The antibody in this exercise covers a largely helical face of its target, along with an adjoining loop and the edge of a strand. The target is a ribbon-helix-helix domain-containing protein from Planctomycetaceae, possibly just one domain of it.

Target sequence: MPQNTLNQYRDDNTREIDLADGSKRSVRMTPLLWEKLEFLQIVEGVTTAELATYALEEMTLQDVTFDRAFRGVVAHLANRWT

Starting antibody Fv: VH: QVQLVQSGAEVKKPGSSVKVSCKASGGTSDIGLLSWVRQAPGQGLEWMGWILASFDATNYAQKFQGRVIITADESSNTAYMELNSLKSEDTAVYYCAKILIEKYSSTGNVTADGLEIWGQGTMVTVSS VL: DIVLTQTPLSLPVSLGDQASISCRSSQSLVNSNGDTQLHWYLQKPGQSPKLLIYKVSSRYSGVPDRFSGSGSGTDFTLKISRVEAEDLGVYFCSQSVSTKQYTFGAGTKLELK

Here is the predicted structure of the unmutated complex.
Amino acid sequence: MPQNTLNQYRDDNTREIDLADGSKRSVRMTPLLWEKLEFLQIVEGVTTAELATYALEEMTLQDVTFDRAFRGVVAHLANRWT
Amino acid sequence: QVQLVQSGAEVKKPGSSVKVSCKASGGTSDIGLLSWVRQAPGQGLEWMGWILASFDATNYAQKFQGRVIITADESSNTAYMELNSLKSEDTAVYYCAKILIEKYSSTGNVTADGLEIWGQGTMVTVSS
Amino acid sequence: DIVLTQTPLSLPVSLGDQASISCRSSQSLVNSNGDTQLHWYLQKPGQSPKLLIYKVSSRYSGVPDRFSGSGSGTDFTLKISRVEAEDLGVYFCSQSVSTKQYTFGAGTKLELK
């Protein structure tokens, strides 16, 4: 039986997310950041595709990996609530 | 199945405060994303605010901003709604209700939908 | 503010009748995920509201299939194919498009003639 459907994370903290063009991308984040992503989708009504679009822009502007850019987007947006 | 059990009815004087509790039990009995909604006698439903206890985040309806404080104690799976500076028009039944969260895939896409599970309600009467 | 207008405010019926309740929104209820965030509740006398239908047409667990929801644009309808005594009470629509503001219709009282 499913024990905790709130968190469907892999043991290695890696999950696939959807991008705006319909493709998928693997992202590794801590459990805390995955909770913040879930929080943002709830309170802001944003999708992973929308957040990934911001991350792609940030990746280019800052010359960083997608994973680093995505973590940064999630953390910064969530911090506006605390 | 999760159940929400609220504290008992209260009678208050104008100008005072009330604090209503809402305890989650059964199932995976966390508070989750919890709203407070009130209903004056013979009237409709009015949203007051929500709390996401795990993130310690709150959001209040503009009408109640400055008068309502929503808190939670995760160790006891209990949320609280405190309404200050009570007036006679605050006489109502106060409900807590869990928001339905849907997950769409392993990607973590989620939405917050309607109010899935409601407490039994707490009558608060404000009279001189 | 998103305003939800319900009609009628009172709906007298005989048991076995079909009933139809309208909810109209002042603006679109479509969220960024493409879902339409319009929900229906029943409050029976002396009870808390219960979720019946979420996102226009999805029946919540345990809700009989005589309840159906539909709608397009800003106009939404809840239908009951054969009213039973346990269906009497007040029906509310609500919206959850904005996390800053949740609103409800004024309610429709389904009652016996």
């Amino acid at each position: 039986m499913p024990q905790n459907t709130l968190n469907q994370y892999r043991d290695d903290n890696t999950r696939e997310i959807d991008l705006a063009d319909g493709s998928k991308r693997s992202v590794r984040m801590t459990p805390l950041l995955w909770e913040k992503l879930e929080f943002l989708q709830i309170v802001e009504g944003v999708t992973t595709a929308e957040l990934a679009t911001y991350a792609l822009e940030e990746m280019t502007l800052q010359d960083v990996t997608f994973d680093r850019a995505f973590r940064g987007v999630v953390a910064h947006l969530a911090n506006r609530w605390t | 199945q999760v159940q929400l059990v609220q504290s008992g009815a209260e009678v208050k004087k104008p100008g005072s405060s009330v604090k209503v509790s809402c305890k989650a039990s059964g199932g995976t009995s966390d508070i989750g994303l919890l709203s407070w909604v009130r209903q004056a006698p013979g009237q409709g439903l009015e949203w007051m605010g929500w709390i996401l206890a795990s993130f310690d985040a709150t959001n209040y309806a503009q009408k109640f901003q400055g008068r309502v404080i929503i808190t939670a104690d995760e160790s006891s799976n209990t949320a609280y709604m405190e309404l200050n500076s009570l007036k006679s028009e605050d006489t109502a039944v106060y409900y807590c209700a869990k928001i339905l969260i849907e997950k769409y895939s392993s990607t973590g896409n989620v939405t917050a939908d309607g109010l899935e599970i409601w407490g039994q309600g707490t009558m608060v009467t404000v009279s001189s | 503010d998103i305003v939800l207008t319900q009609t009628p405010l009172s709906l007298p019926v005989s048991l076995g009748d079909q009933a139809s309740i309208s909810c109209r929104s002042s603006q679109s209820l479509v969220n960024s995920n493409g879902d339409t965030q319009l929900h229906w509740y029943l409050q029976k006398p002396g009870q808390s509201p219960k979720l019946l239908i979420y996102k226009v047409s999805s029946r919540y667990s345990g809700v009989p299939d005589r309840f159906s929801g539909s709608g397009s644009g800003t106009d939404f309808t809840l239908k009951i194919s054969r009213v039973e005594a346990e269906d009497l009470g007040v029906y509310f629509c609500s919206q959850s498009v904005s996390t800053k503001q949740y609103t409800f219709g004024a309610g429709t009282k389904l009652e016996l003639k």

All structures and binding effects here are predicted by computation, and none is measured in a laboratory. Numbering runs sequentially along each chain. Antibody residues are marked heavy-chain or light-chain, and unmarked residues belong to the target.

Problem: What follows from histidine in place of heavy-chain Thr28, lysine in place of heavy-chain Gly108 and asparagine in place of light-chain Ser32?

Solution: Predicted affinity is about the same, so the starting design remains the running best. The pose shifts. The lysine only grazes the target and loses glycine's backbone hydrogen bond to Gln41, while the asparagine gains one to the Gly45 backbone, perhaps compensating. Heavy-chain position 28 makes no steady contact either way.

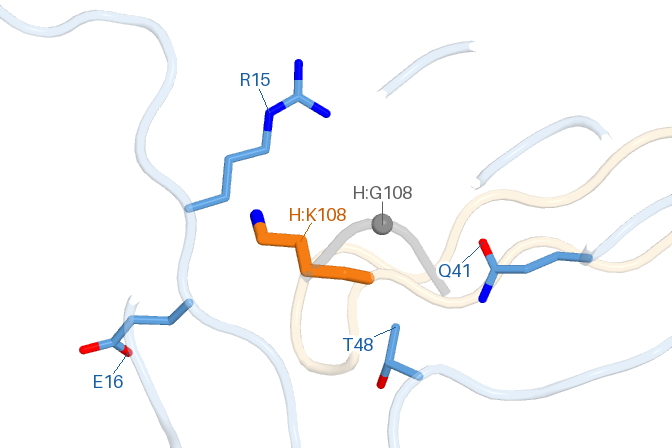
Lysine in place of heavy-chain Gly108 near Glu16, Gln41 and Thr48, with the old side chain gray, the new one orange and target residues blue. Dashes in these pictures mark polar contacts in a single prediction; a bond that most other predictions lack is treated as absent in the text.

Problem: How does the design fare with arginine in place of both heavy-chain Ala57 and light-chain Asn33?

Solution: It is a poorer predicted binder and is set aside. The original residues rest against Trp81 and Thr47, respectively. Long, charged replacements may fit badly there, but the mutant's pose is too uncertain to say.

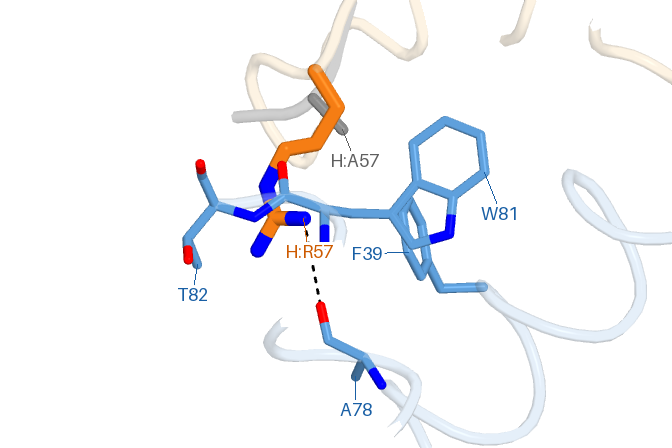
Arginine in place of heavy-chain Ala57, with target Phe39 and Trp81.

Problem: What about glutamine in place of heavy-chain Asn109 and lysine in place of light-chain Ser32?

Solution: Predicted binding is essentially unchanged, and neither is kept. The glutamine hydrogen-bonds to Asp18 instead of Thr48. The lysine forms a salt bridge with Glu50, which serine only brushes, but light-chain Asn33 loses contact with Thr47.

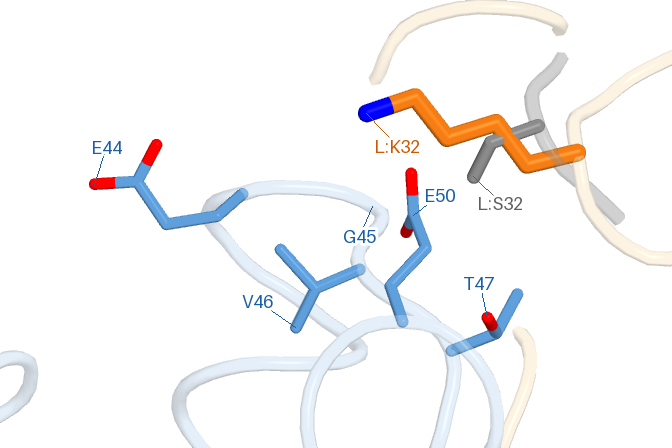
Lysine in place of light-chain Ser32, with target Thr47 and Glu50.

Problem: What does serine in place of heavy-chain Gly108 do?

Solution: It is expected to enhance affinity greatly and joins the running best. This CDR-H3 residue keeps its backbone hydrogen bond to Gln41, and its new hydroxyl bonds to the Glu16 backbone. A compact side chain probably anchors the loop against the target strand and limits its flexibility.

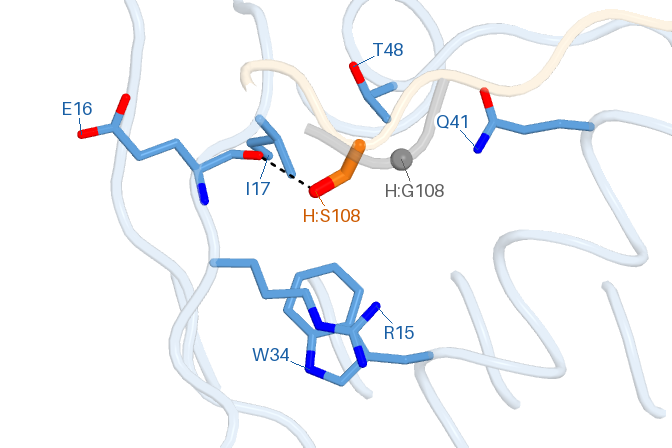
Serine in place of heavy-chain Gly108, with target Glu16 and Gln41.

Problem: In CDR-H2, what comes of leucine in place of heavy-chain Phe55 and arginine in place of heavy-chain Ala57?

Solution: Predicted affinity is far lower, so both are dropped. The pose shifts. Leucine still touches Glu35 and Phe39, but offers no aromatic ring. Arginine bonds to the Ala78 and Trp81 backbones, yet brings positive charge close to Lys36. Either mutation could be responsible.

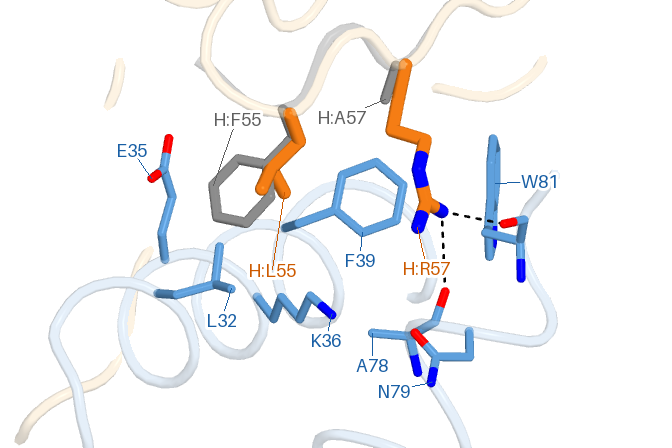
Arginine and leucine in place of heavy-chain Ala57 and Phe55 near target Lys36, Phe39 and Trp81, with the old binder laid onto the new pose.

Problem: What happens with tyrosine in place of heavy-chain Leu52 and glutamine in place of heavy-chain Thr111?

Solution: Predicted binding is stronger, and both carry forward. Leucine touches only Phe39, whereas the broad tyrosine ring also covers Ile42 and Val43 on the same helix. Heavy-chain position 111 has no steady contact before or after, so tyrosine is the likelier contributor, though this round does not isolate it.

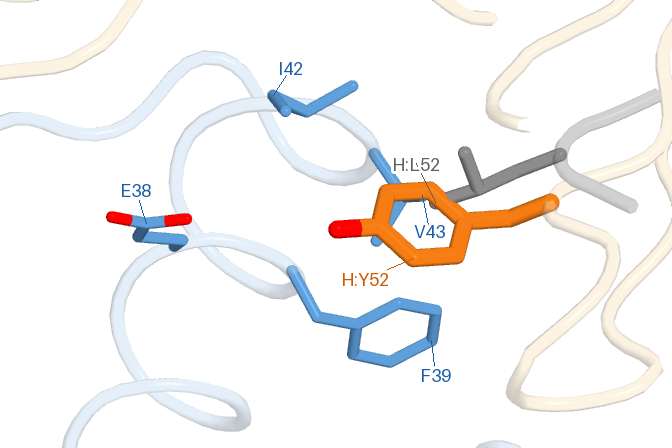
Tyrosine in place of heavy-chain Leu52, with target Phe39, Ile42 and Val43.

Problem: How does proline in place of heavy-chain Ser108 compare?

Solution: The two are about level by the score, and serine stays. Proline gives up the hydrogen bonds to Glu16, keeps the one to Gln41, and nestles against Ile17, Trp34 and Leu37. This niche seems to accept a compact residue that either bonds or packs.

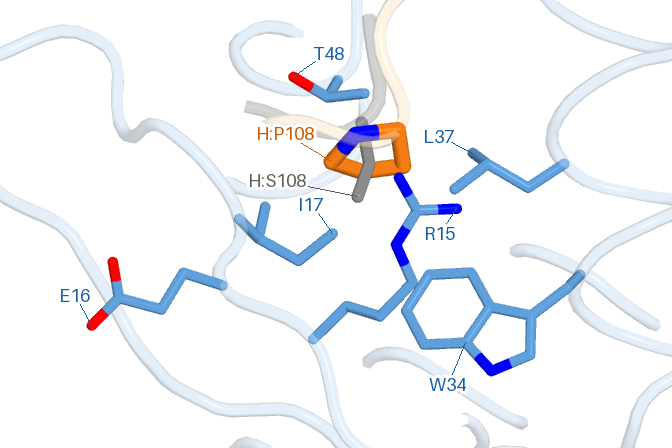
Proline in place of heavy-chain Ser108, with target Ile17, Trp34 and Leu37.

Problem: What is the effect of glycine in place of heavy-chain Tyr52?

Solution: This mutation is expected to reduce affinity sharply and is discarded. Contact from this position to Phe39, Ile42 and Val43 disappears. Since nothing else is mutated, the ring's cover of that hydrophobic patch appears important.

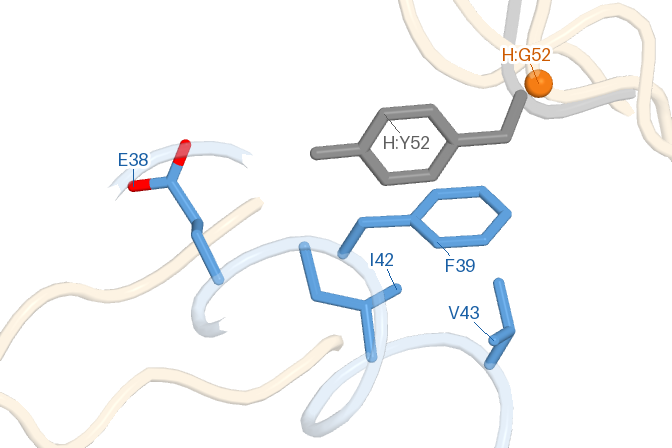
Glycine in place of heavy-chain Tyr52, with target Phe39, Ile42 and Val43.

Problem: And phenylalanine in place of heavy-chain Trp50?

Solution: Predicted affinity is lower, so tryptophan remains. Both residues touch Val43, but only tryptophan reaches Trp81. Its larger ring system is probably needed to span them.

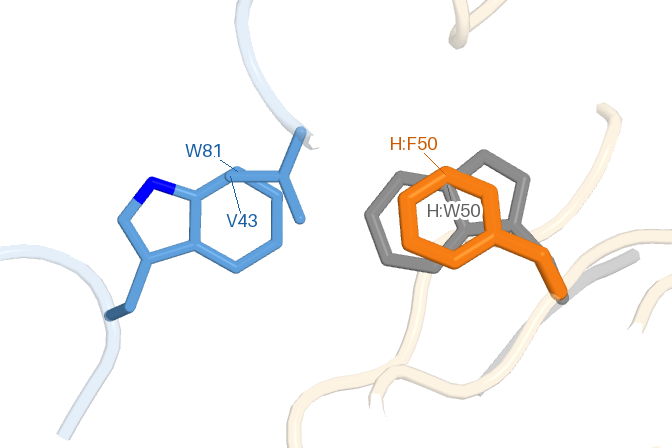
Phenylalanine in place of heavy-chain Trp50, with target Val43 and Trp81.

Problem: What results from phenylalanine in place of heavy-chain Leu33, methionine in place of heavy-chain Leu115 and lysine in place of light-chain Ser32?

Solution: This design is a better predicted binder and becomes the running best. Phenylalanine extends the CDR-H1 contact from Ile42 to Val43. Lysine turns a hydrogen bond with Glu50 into a salt bridge, while methionine, like the leucine before it, has no steady contact. Heavy-chain Ser108 also moves its bonding from Glu16 and Gln41 to Asp18. Credit cannot be divided, especially as this lysine brought no net gain with another partner earlier.

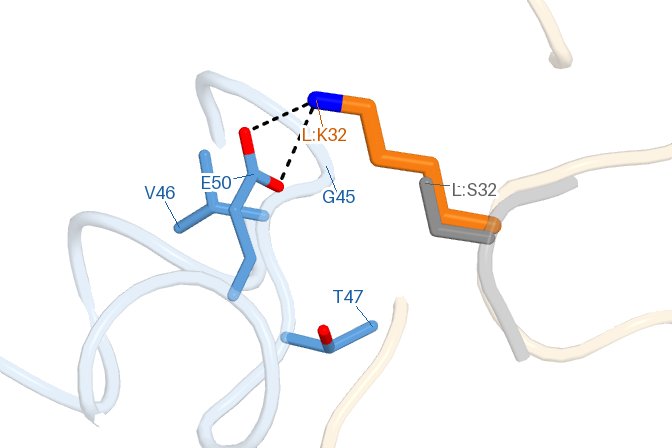
Lysine in place of light-chain Ser32, with target Gly45, Thr47 and Glu50.

Problem: Where do leucine in place of heavy-chain Tyr52 and valine in place of heavy-chain Ala112 lead?

Solution: The pair is far inferior by the score and is not kept. Valine presses on Ile42, which alanine hardly reaches, but leucine lets go of Val43. Heavy-chain Phe33 loses Val43 too, and heavy-chain Trp50 loses Trp81, suggesting that the aromatic cluster loosens.

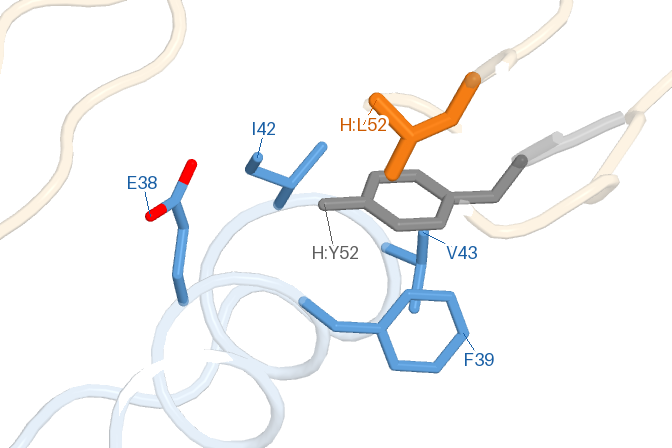
Leucine in place of heavy-chain Tyr52, with target Phe39, Ile42 and Val43.

Problem: How do aspartate in place of heavy-chain Tyr52 and lysine in place of light-chain Asn33 perform?

Solution: Predicted binding is much weaker, and the running best stands. Aspartate retains only Phe39 and sets a charge against a greasy surface, which is probably costly. The lysine finds no steady partner, where asparagine skims Thr47.

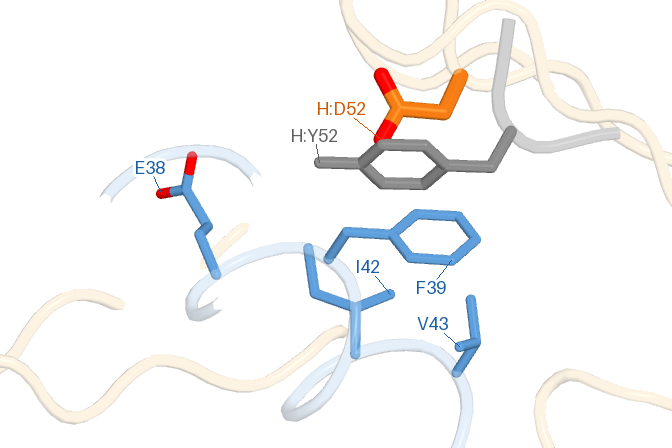
Aspartate in place of heavy-chain Tyr52, with target Phe39, Ile42 and Val43.

Problem: What does phenylalanine in place of heavy-chain Asn109 bring?

Solution: Predicted affinity hardly moves, so asparagine stays. It only grazes Asp18, Gln41, Thr47 and Thr48, and phenylalanine only grazes Gln41. With so little contact, there seems to be little for a ring to bury.

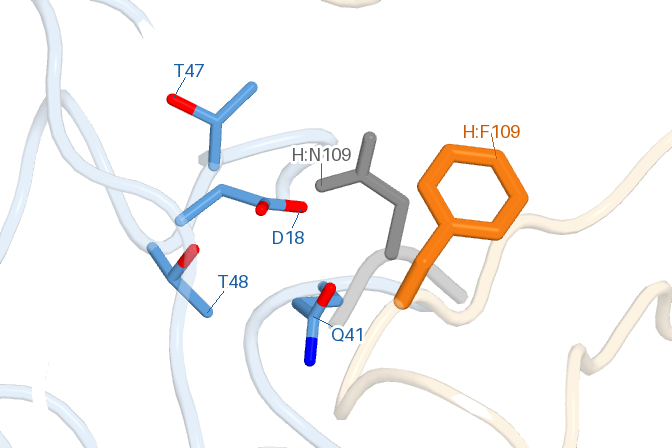
Phenylalanine in place of heavy-chain Asn109, with target Asp18, Gln41 and Thr48.

Problem: What follows from tryptophan in place of heavy-chain Ala112 and serine in place of light-chain Lys32?

Solution: Together they are expected to reduce affinity, and both are dropped. Tryptophan leans on Ile42, the pose shifts, and heavy-chain Tyr52 loses Ile42 and Val43, which suggests crowding. Serine replaces the Glu50 salt bridge with hydrogen bonds to Glu50 and the Gly45 backbone, which may also cost something.

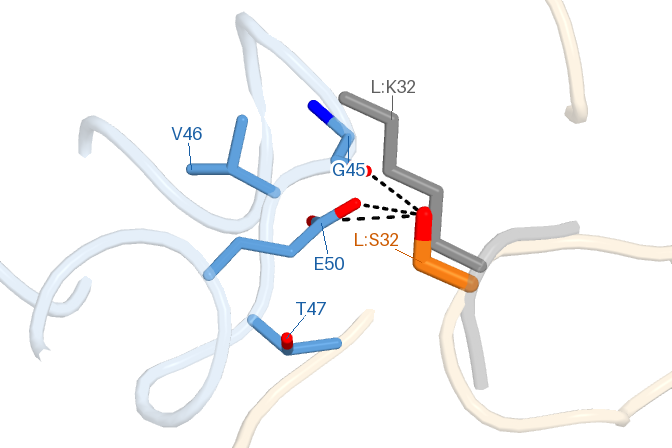
Serine in place of light-chain Lys32, with target Gly45 and Glu50.

Problem: What about lysine in place of heavy-chain Phe33, glutamate in place of heavy-chain Ser106 and isoleucine in place of light-chain Thr99?

Solution: The result is a poorer predicted binder, so none carries forward. Lysine touches Ile42 and bonds to its backbone but abandons Val43. Glutamate loses serine's backbone bond to Lys24. Isoleucine contacts Val43 and Glu44 but lacks the hydroxyl that bonds to the Val43 backbone. Any of these losses could matter.

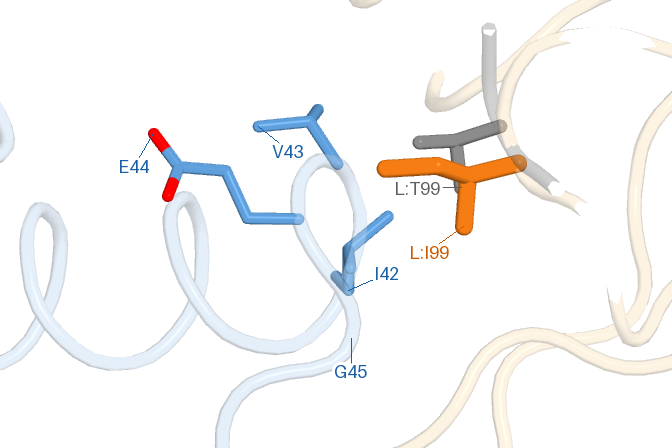
Isoleucine in place of light-chain Thr99, with target Val43 and Glu44.

Problem: What happens with methionine in place of heavy-chain Tyr52, aspartate in place of heavy-chain Thr107 and arginine in place of heavy-chain Asn109?

Solution: Predicted affinity is much lower, and the running best holds. Where contacts were faint, aspartate now forms a salt bridge with Lys24 and arginine one with Asp18, although the aspartate also sits near Asp18's like charge. Methionine reaches only Phe39. The new charge pairs apparently cannot offset the lost cover of Ile42 and Val43.

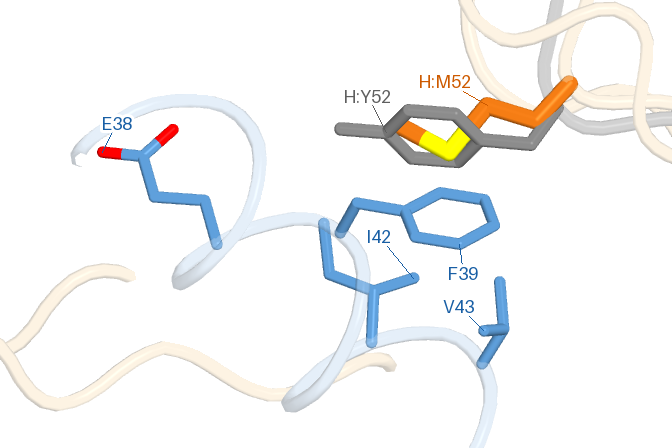
Methionine in place of heavy-chain Tyr52, with target Phe39, Ile42 and Val43.

The overall best comes from the tenth round. It carries heavy-chain Phe33, Tyr52, Ser108, Gln111 and Met115 with light-chain Lys32. Its modelled interface is confident, and its predicted binding is far stronger than at the start.

Final design: VH: QVQLVQSGAEVKKPGSSVKVSCKASGGTSDIGFLSWVRQAPGQGLEWMGWIYASFDATNYAQKFQGRVIITADESSNTAYMELNSLKSEDTAVYYCAKILIEKYSSTSNVQADGMEIWGQGTMVTVSS VL: DIVLTQTPLSLPVSLGDQASISCRSSQSLVNKNGDTQLHWYLQKPGQSPKLLIYKVSSRYSGVPDRFSGSGSGTDFTLKISRVEAEDLGVYFCSQSVSTKQYTFGAGTKLELK

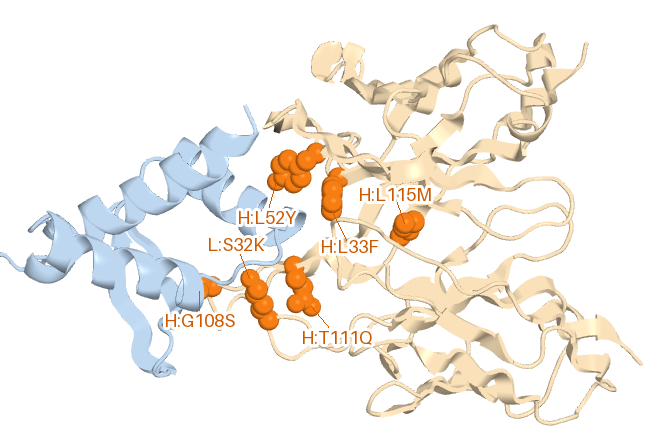
The whole final complex, with the target pale blue, the binder pale orange and side chains that differ from the start as orange spheres.

The predictions favor broad aromatic cover of target Phe39, Ile42, Val43 and Trp81. Tyrosine at heavy-chain 52 and tryptophan at heavy-chain 50 have the clearest support, while phenylalanines at heavy-chain 33 and 55 are tested only alongside other mutations. Heavy-chain 108 does best with a compact serine or proline beside the strand from Glu16 to Asp18. At the rim, light-chain Lys32 pairs with Glu50 and light-chain Thr99 bonds to the Val43 backbone, though neither benefit is isolated.

The predictions argue against shrinking the aromatic cluster or putting charge into it. Arginine at heavy-chain 57 and extra bulk at heavy-chain 112 appear only in poorer predicted binders, always with other mutations. Added salt bridges are not expected to make up for uncovering the hydrophobic patch.